# Mutating a helical minibinder against a Rathayibacter alcohol dehydrogenase

The target was an alcohol dehydrogenase from Rathayibacter, possibly just one domain of it. The site combined tyrosines and arginines with a largely hydrophobic loop whose backbone was open to hydrogen bonding.

Target sequence: MGAMNGRQCSRTGCSAPSVVTLTYDYRDSLVAVGPLSPAPDPHGYDLCEEHDQRLSVPVGWSVIRYREPSTGG

Starting binder, 79 residues: SIEALIKYFRRRAKDIAKEAEKDPEKADEGLSDFAFEVMTLAPDYAENEKELSRLLKEASRLIKKLPKKIAKEKAKAAN

Backbone model:
Amino acid sequence: MGAMNGRQCSRTGCSAPSVVTLTYDYRDSLVAVGPLSPAPDPHGYDLCEEHDQRLSVPVGWSVIRYREPSTGG
Amino acid sequence: SIEALIKYFRRRAKDIAKEAEKDPEKADEGLSDFAFEVMTLAPDYAENEKELSRLLKEASRLIKKLPKKIAKEKAKAAN
């Protein structure tokens, strides 16, 4: 484990490295999942690959998966 | 079992409602954390799609009840 692993999965009890950032506003009932944000998002939650794959949303909510344009790709 | 998680969700929602009256900004953060807990814990507790649907439906019901209360209390605090 390095001195700084960047951002770890936000799921309670998980310490895996994050691969995506989840954002949502409960008032809109919309969850957006996109690439790990460049800096911590105060309204975002970071997820590892496992919890991203297993993510489930409350009934009636929508999920969009957002990807940023590649900058060096 | 999902019954334990349903009990937990119900307690969290009740606590958030109480917190909204005292500190609506903290309750707002709590509701956001609660929704995240639902999204990442429900799959671990459900053994099949029926159980998962039940958890997510109950969570939706609980979450739907709180935003109006929190928004009302935040508007009071902002003035």
């Amino acid at each position: 484990m390095g001195a700084m692993n960047g951002r770890q999965c936000s799921r309670t009890g998980c310490s895996a490295p994050s691969v995506v950032t989840l954002t949502y506003d409960y008032r809109d009932s919309l969850v957006a999942v996109g690439p790990l944000s460049p800096a911590p998002d105060p309204h975002g939650y970071d997820l590892c690959e496992e919890h991203d794959q297993r993510l489930s949303v409350p009934v009636g909510w929508s999920v969009i998966r957002y990807r940023e344009p590649s900058t060096g790709g | 079992s999902i019954e334990a998680l349903i009990k937990y969700f119900r307690r969290r929602a009740k606590d958030i409602a109480k917190e909204a009256e005292k500190d609506p900004e903290k309750a707002d953060e709590g509701l956001s954390d609660f929704a995240f807990e639902v999204m990442t814990l429900a799959p671990d507790y459900a053994e099949n799609e029926k159980e998962l649907s039940r958890l997510l439906k109950e969570a939706s019901r609980l979450i739907k009840k709180l935003p109006k209360k929190i928004a009302k209390e935040k508007a009071k605090a902002a003035n």

The binder's second helix lay across target Y24, Y26 and Y45 and reached target R11 and R54. Its third helix followed the target loop from S56 to W61. All structures and binding effects described here were computed, not measured. Each step mutated the incumbent, the best design up to that point.

## Step 1: T40K and D44W

In helix 2, binder T40 rested against target R11, while binder D44 formed salt bridges with target R11 and R54. Predicted affinity fell sharply, and the starting design stayed. The variant could not be placed reliably. Adding a positive charge and removing a negative one beside arginines probably worked against it.

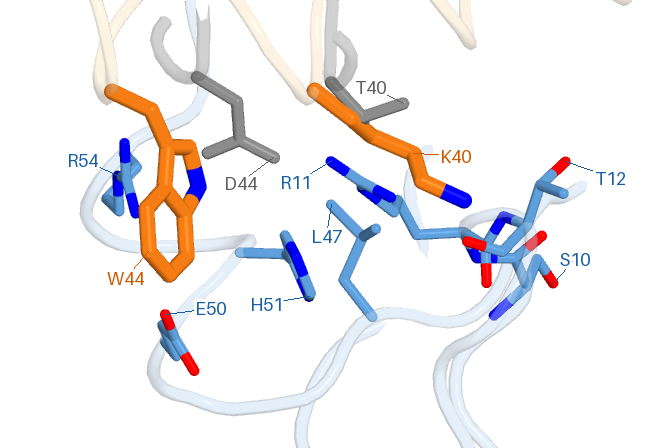
T40K and D44W near target R11 and R54, overlaid on the earlier pose, with old side chains gray, new ones orange and target residues blue. These views use one predicted model apiece and draw its polar contacts as dashes; a bond that most other predictions lack is treated as absent in the text.

## Step 2: P43I and K57L

Binder P43 touched target R54 and S56, with a backbone hydrogen bond to the arginine, and binder K57 lay against target V59. The pair was predicted to be very harmful and was dropped. With no dependable pose, the contacts offered no explanation.

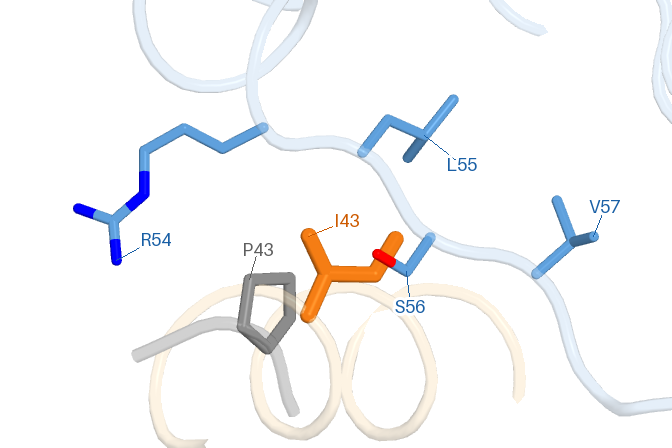
P43I beside target R54 to V57, overlaid on the earlier pose.

## Step 3: S32R and P67E

Binder S32 touched target Y24 and made backbone hydrogen bonds with it and target Y45. In helix 3, binder P67 leaned on target Y26. Predicted affinity rose, and this variant became the incumbent.

The arginine kept those bonds and added packing against target Y45, while the glutamate reached target R27 as well as Y26. Binder M39 lost touch with target L22. Better tyrosine coverage, an acid near an arginine, or removal of a helical proline could each have helped.

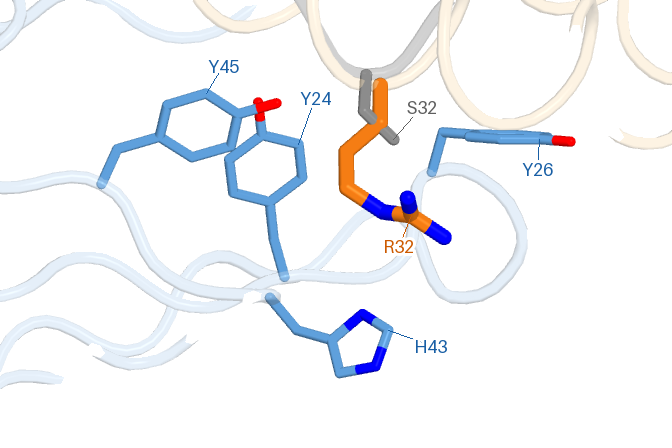
S32R among target Y24, Y26, H43 and Y45.

## Step 4: L31V, A35R, D44K and L56M

Binder L31 and A35 sat against target Y26 and Y24, respectively. Binder D44 paired with target R11 and R54, and binder L56 lined the target's S56 to V59 stretch. A large fall in predicted affinity ruled the set out. No reliable pose emerged, although charge reversal beside the arginines and crowding at target Y24 were plausible causes.

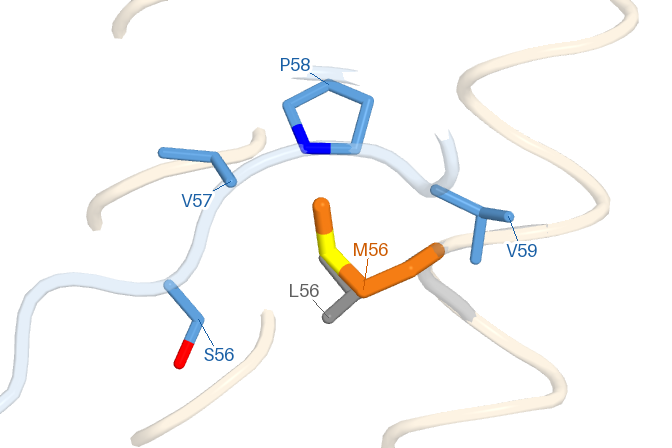
L56M along target S56 to V59, overlaid on the earlier pose.

## Step 5: F36L, D44S, L56G and I63Y

Binder F36 nestled among target S10, R11, L22, Y45 and L47. Binder D44 held its salt bridges, L56 lined the loop, and I63 met target P58 and W61. Again predicted affinity fell steeply, and the incumbent stood. The binding geometry was uncertain, but the mutations probably stripped away packing and charge pairing together.

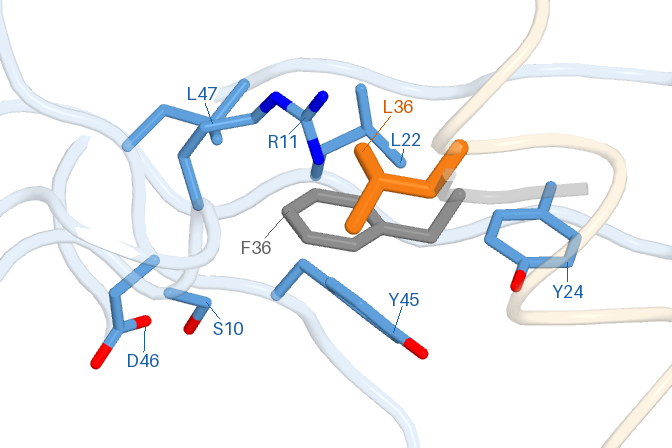
F36L among target S10, R11, L22, Y45 and L47.

## Step 6: L31V, M39W and P43Y

Binder M39 reached between target Y24, V31 and the L55 to P58 segment. On either side, binder L31 met target Y26 and binder P43 met target R54 and S56. This combination was predicted to be very harmful and was discarded. No trustworthy complex was obtained; tryptophan may have fitted poorly in the methionine's space.

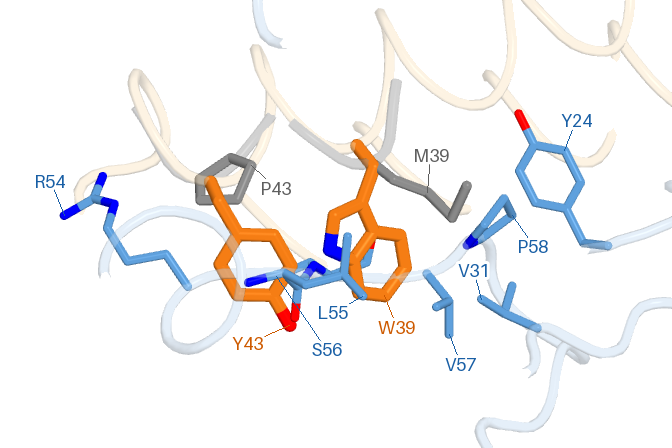
M39W and P43Y near target Y24, V31 and R54 to P58, overlaid on the earlier pose.

## Step 7: E19L, T40Q and S60A

Binder E19, in helix 1, had no lasting target contact. Binder T40 touched target R11, and binder S60 hydrogen-bonded to the backbone of target V59. Predicted affinity hardly moved, so the incumbent remained.

Glutamine still met target R11, and alanine packed against target P58 and V59. Some contacts elsewhere lapsed, including the backbone bond between binder M39 and target S56. The serine's hydrogen bond appeared dispensable in this combination.

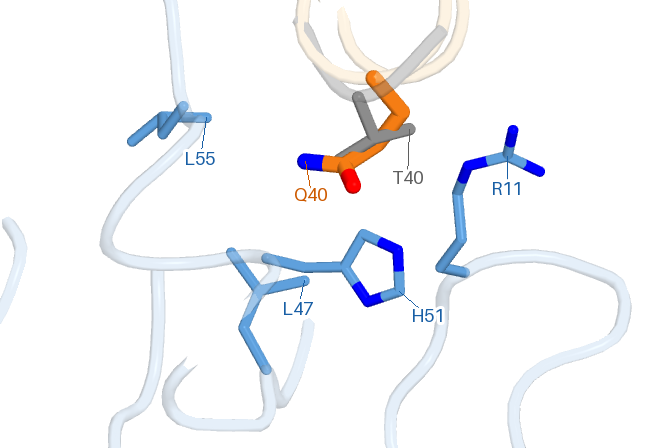
T40Q near target R11, L47, H51 and L55.

## Step 8: D28E, D33E, L52K and E67M

Binder D28 and E67 both engaged target Y26 and R27. Binder D33 hydrogen-bonded to target Y45, and binder L52 rested on target S56. Predicted affinity fell, and the variant was set aside.

Binder E28 and M67 preserved their predecessors' contacts, whereas E33 and K52 only grazed the target. Lost leucine packing, or the lost acid near target R27, may have contributed, but no mutation was isolated.

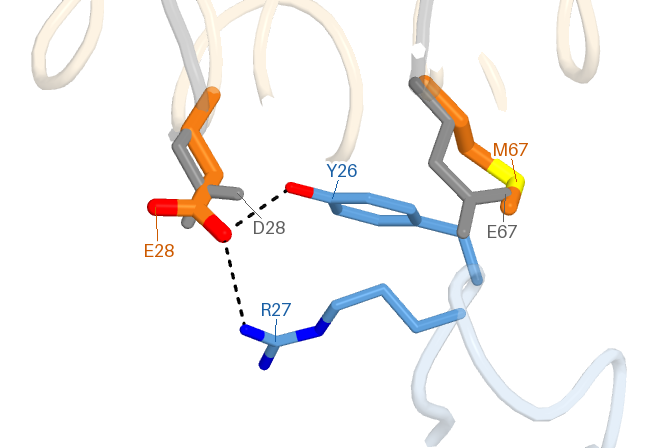
D28E and E67M beside target Y26 and R27.

## Step 9: A35I, S53Y and L56N

Binder A35 touched target Y24, and binder S53 just brushed target V59. Binder L56 lay along target S56 to P58, sharing a backbone hydrogen bond with target V59. Together the mutations were predicted to be helpful, and all were carried forward.

Isoleucine spanned target Y24, Y26 and W61, and tyrosine settled against target V59. Asparagine retained the backbone bond and added hydrogen bonds to target S56 and the backbone of target V57. Fuller packing and a polar partner for the loop plausibly outweighed the contacts lost, those of binder M39 with target P58 and binder I63 with target W61.

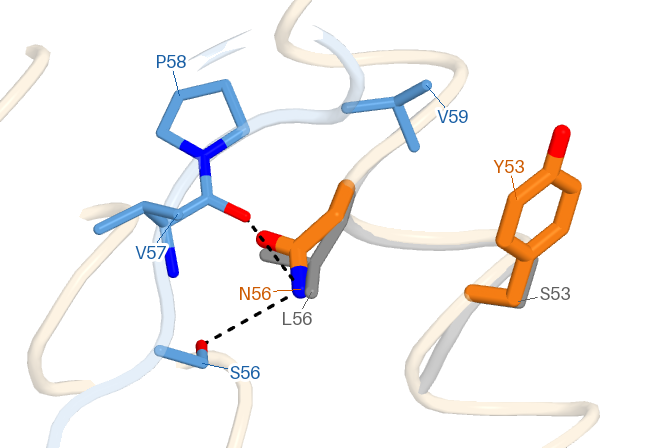
L56N and S53Y along target S56 to V59.

## Step 10: M39Y, L41Q, K57T and I63Y

Binder M39 lay between target Y24, V31 and the loop, while binder L41 scarcely reached target R11. Binder K57 and I63 touched target V59 and P58, respectively. Predicted affinity dropped far below that of the incumbent, which was kept. The pose was unreliable, so an aromatic ring at binder position 39 was only one suspect.

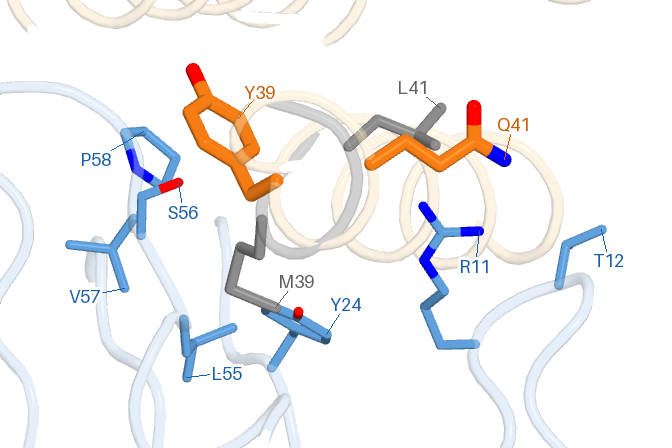
M39Y and L41Q near target R11, Y24 and L55 to P58.

## Step 11: R32E, F36Y and I63M

Binder R32 covered target Y24 and Y45, binder F36 sat among target S10, R11, Y45 and L47, and binder I63 met target P58. The set was predicted to be harmful and was not retained.

Tyrosine gained hydrogen bonds to the backbone of target S10 and R11, and methionine still touched target P58. However, glutamate's packing shifted to target Y26, and backbone bonds from binder positions 33 and 36 to target Y45 and Y24 disappeared. The new bonds apparently did not repay the disturbance around those tyrosines.

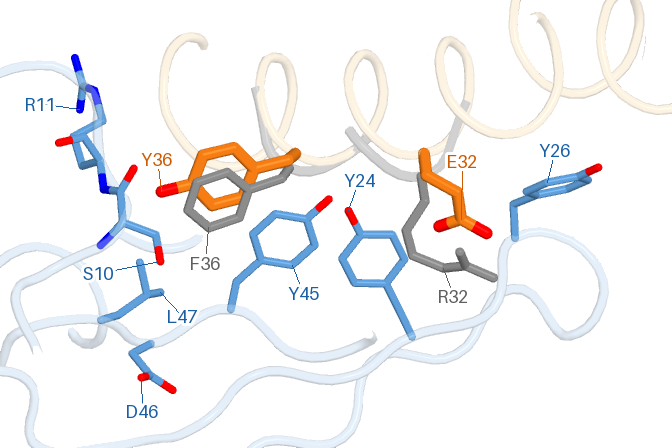
F36Y and R32E with target S10, R11, Y24, Y26 and Y45.

## Step 12: R32N, I35M, M39F and N56L

Binder R32 and I35 covered the target's aromatic patch, M39 reached in toward target V31, and binder N56 hydrogen-bonded to the loop. The loss in predicted affinity was large, leaving the incumbent in place.

Phenylalanine gained contact with target L22 and P58, and the new residues at binder positions 32 and 35 also added contacts. Yet leucine gave up the asparagine's extra hydrogen bonds, binder D28 left target Y26, and binder E67 left target R27. The ring may have altered how the helices sat, although these contacts did not establish a cause.

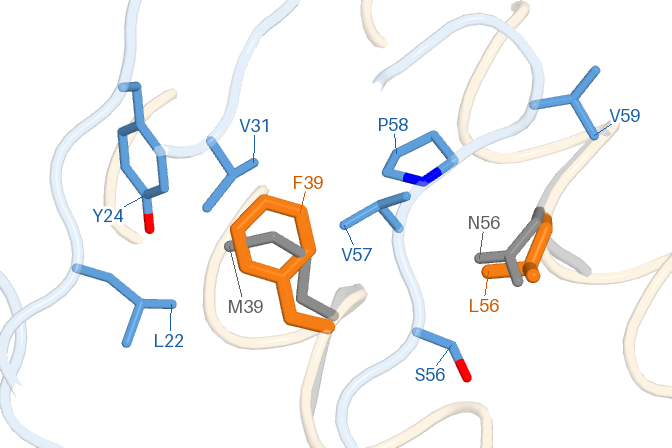
M39F and N56L with target L22, Y24, V31 and S56 to V59.

## Step 13: F36M and I70Y

Binder F36 packed among target S10, R11, Y45 and L47, whereas binder I70 only skimmed target Y26. Predicted affinity fell, and neither mutation was kept.

The new tyrosine stayed peripheral. Methionine retained only target S10 and Y45, and binder R32 moved its packing from target Y24 and Y45 to Y26. Despite some new contacts elsewhere, losing the broad phenyl ring was the likelier cause.

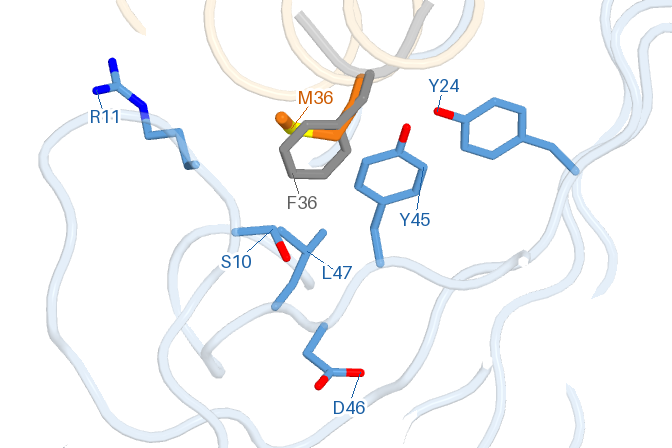
F36M among target S10, R11, Y24, Y45 and L47.

## Step 14: D28E and R32N

Binder D28 hydrogen-bonded to target Y26, and binder R32 lay over target Y24 and Y45. The pair was predicted to be harmless but offered no gain, so the incumbent stayed.

Glutamate added a salt bridge to target R27. Asparagine exchanged packing against target Y45 for a backbone hydrogen bond to it. Arginine therefore seemed replaceable, making R32N a less likely culprit in step 12.

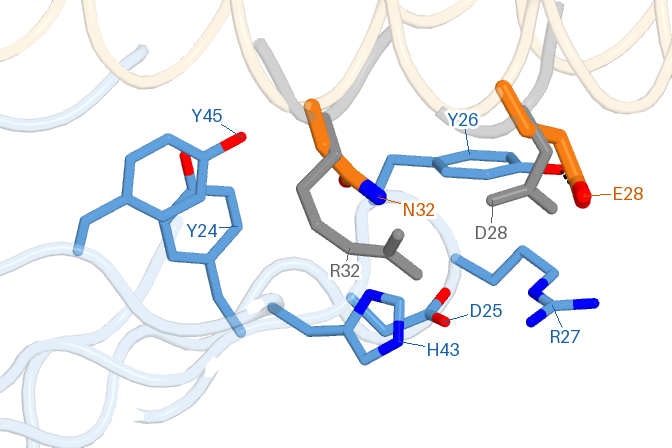
R32N and D28E near target Y24, Y26, R27 and Y45.

## Step 15: E3R, K14R, K18R and D28E

Binder E3, K14 and K18, all in helix 1, made no persistent target contact. Binder D28 packed against target Y26 and hydrogen-bonded to it. Predicted affinity rose, and the variant took over as incumbent.

The arginines stayed off the interface, and glutamate reproduced the aspartate's interactions, so contacts did not explain the gain. An effect on helix stability or overall charge was possible.

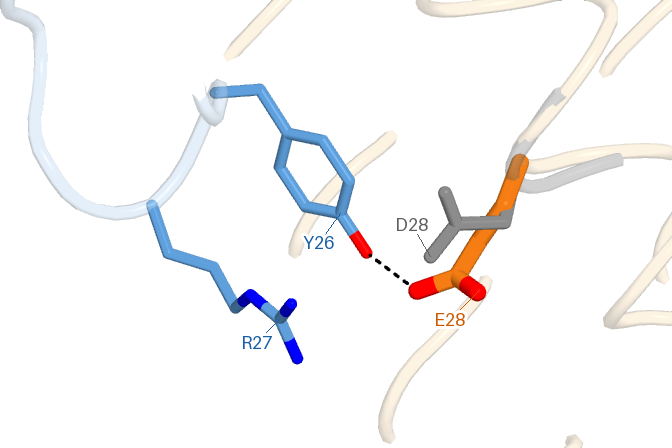
D28E beside target Y26 and R27.

## Step 16: D33Q, L41I and P43L

Binder D33 hydrogen-bonded to target Y45, binder L41 grazed target R11, and binder P43 met target R54. Predicted affinity was essentially unchanged, and the incumbent was retained.

Glutamine lost the bonds to target Y45, isoleucine remained marginal, and leucine preserved the proline's contacts. This suggested that the aspartate's lost bonds alone did not explain step 8, nor the loss of proline alone step 2.

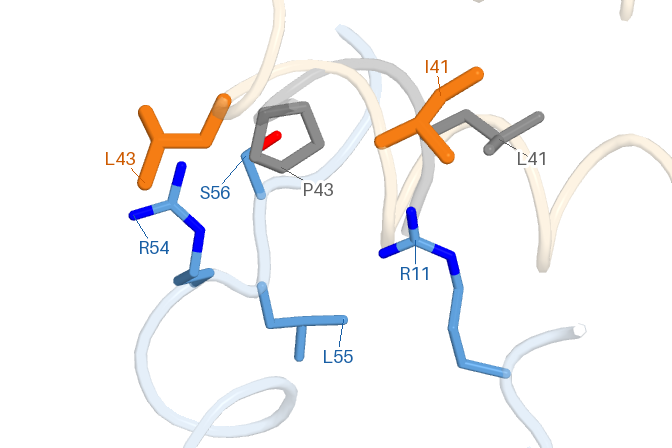
P43L and L41I near target R11 and R54 to S56.

## The resulting design

The best design came from step 15, with predicted affinity far above the start. It carried E3R, K14R, K18R, D28E, S32R, A35I, S53Y, L56N and P67E, and its interface was modelled with confidence.

Final sequence: SIRALIKYFRRRARDIAREAEKDPEKAEEGLRDFIFEVMTLAPDYAENEKELYRLNKEASRLIKKLEKKIAKEKAKAAN

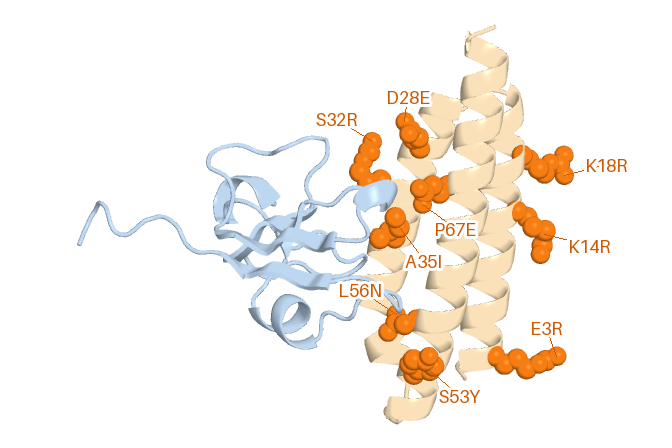
The whole final complex, with the target pale blue, the binder pale orange and side chains that differ from the start as orange spheres.

## What this target wanted from a binder

In helix 2, the predictions favored phenylalanine at binder position 36 against target Y45 and L47, flexible methionine at 39 beside target V31, and aspartate at 44 facing target R11 and R54. Isoleucine at binder position 35 and arginine at 32 covered the target's aromatic residues, with glutamates at 28 and 67 near target Y26 and R27. Along the target loop, the favored binder offered a hydrogen-bonding asparagine at 56 and a tyrosine at 53 for packing. These preferences came from grouped mutations, so individual credit remained uncertain.

Binder positions 33, 40, 41, 43 and 60 each tolerated a substitution in at least one combination. The predictions disfavored every variant that put an aromatic ring at binder position 39, removed the acid at 44, or replaced the phenylalanine at 36. Changes at binder positions 31, 57 and 63 also appeared only in disfavored variants, though always alongside other suspects.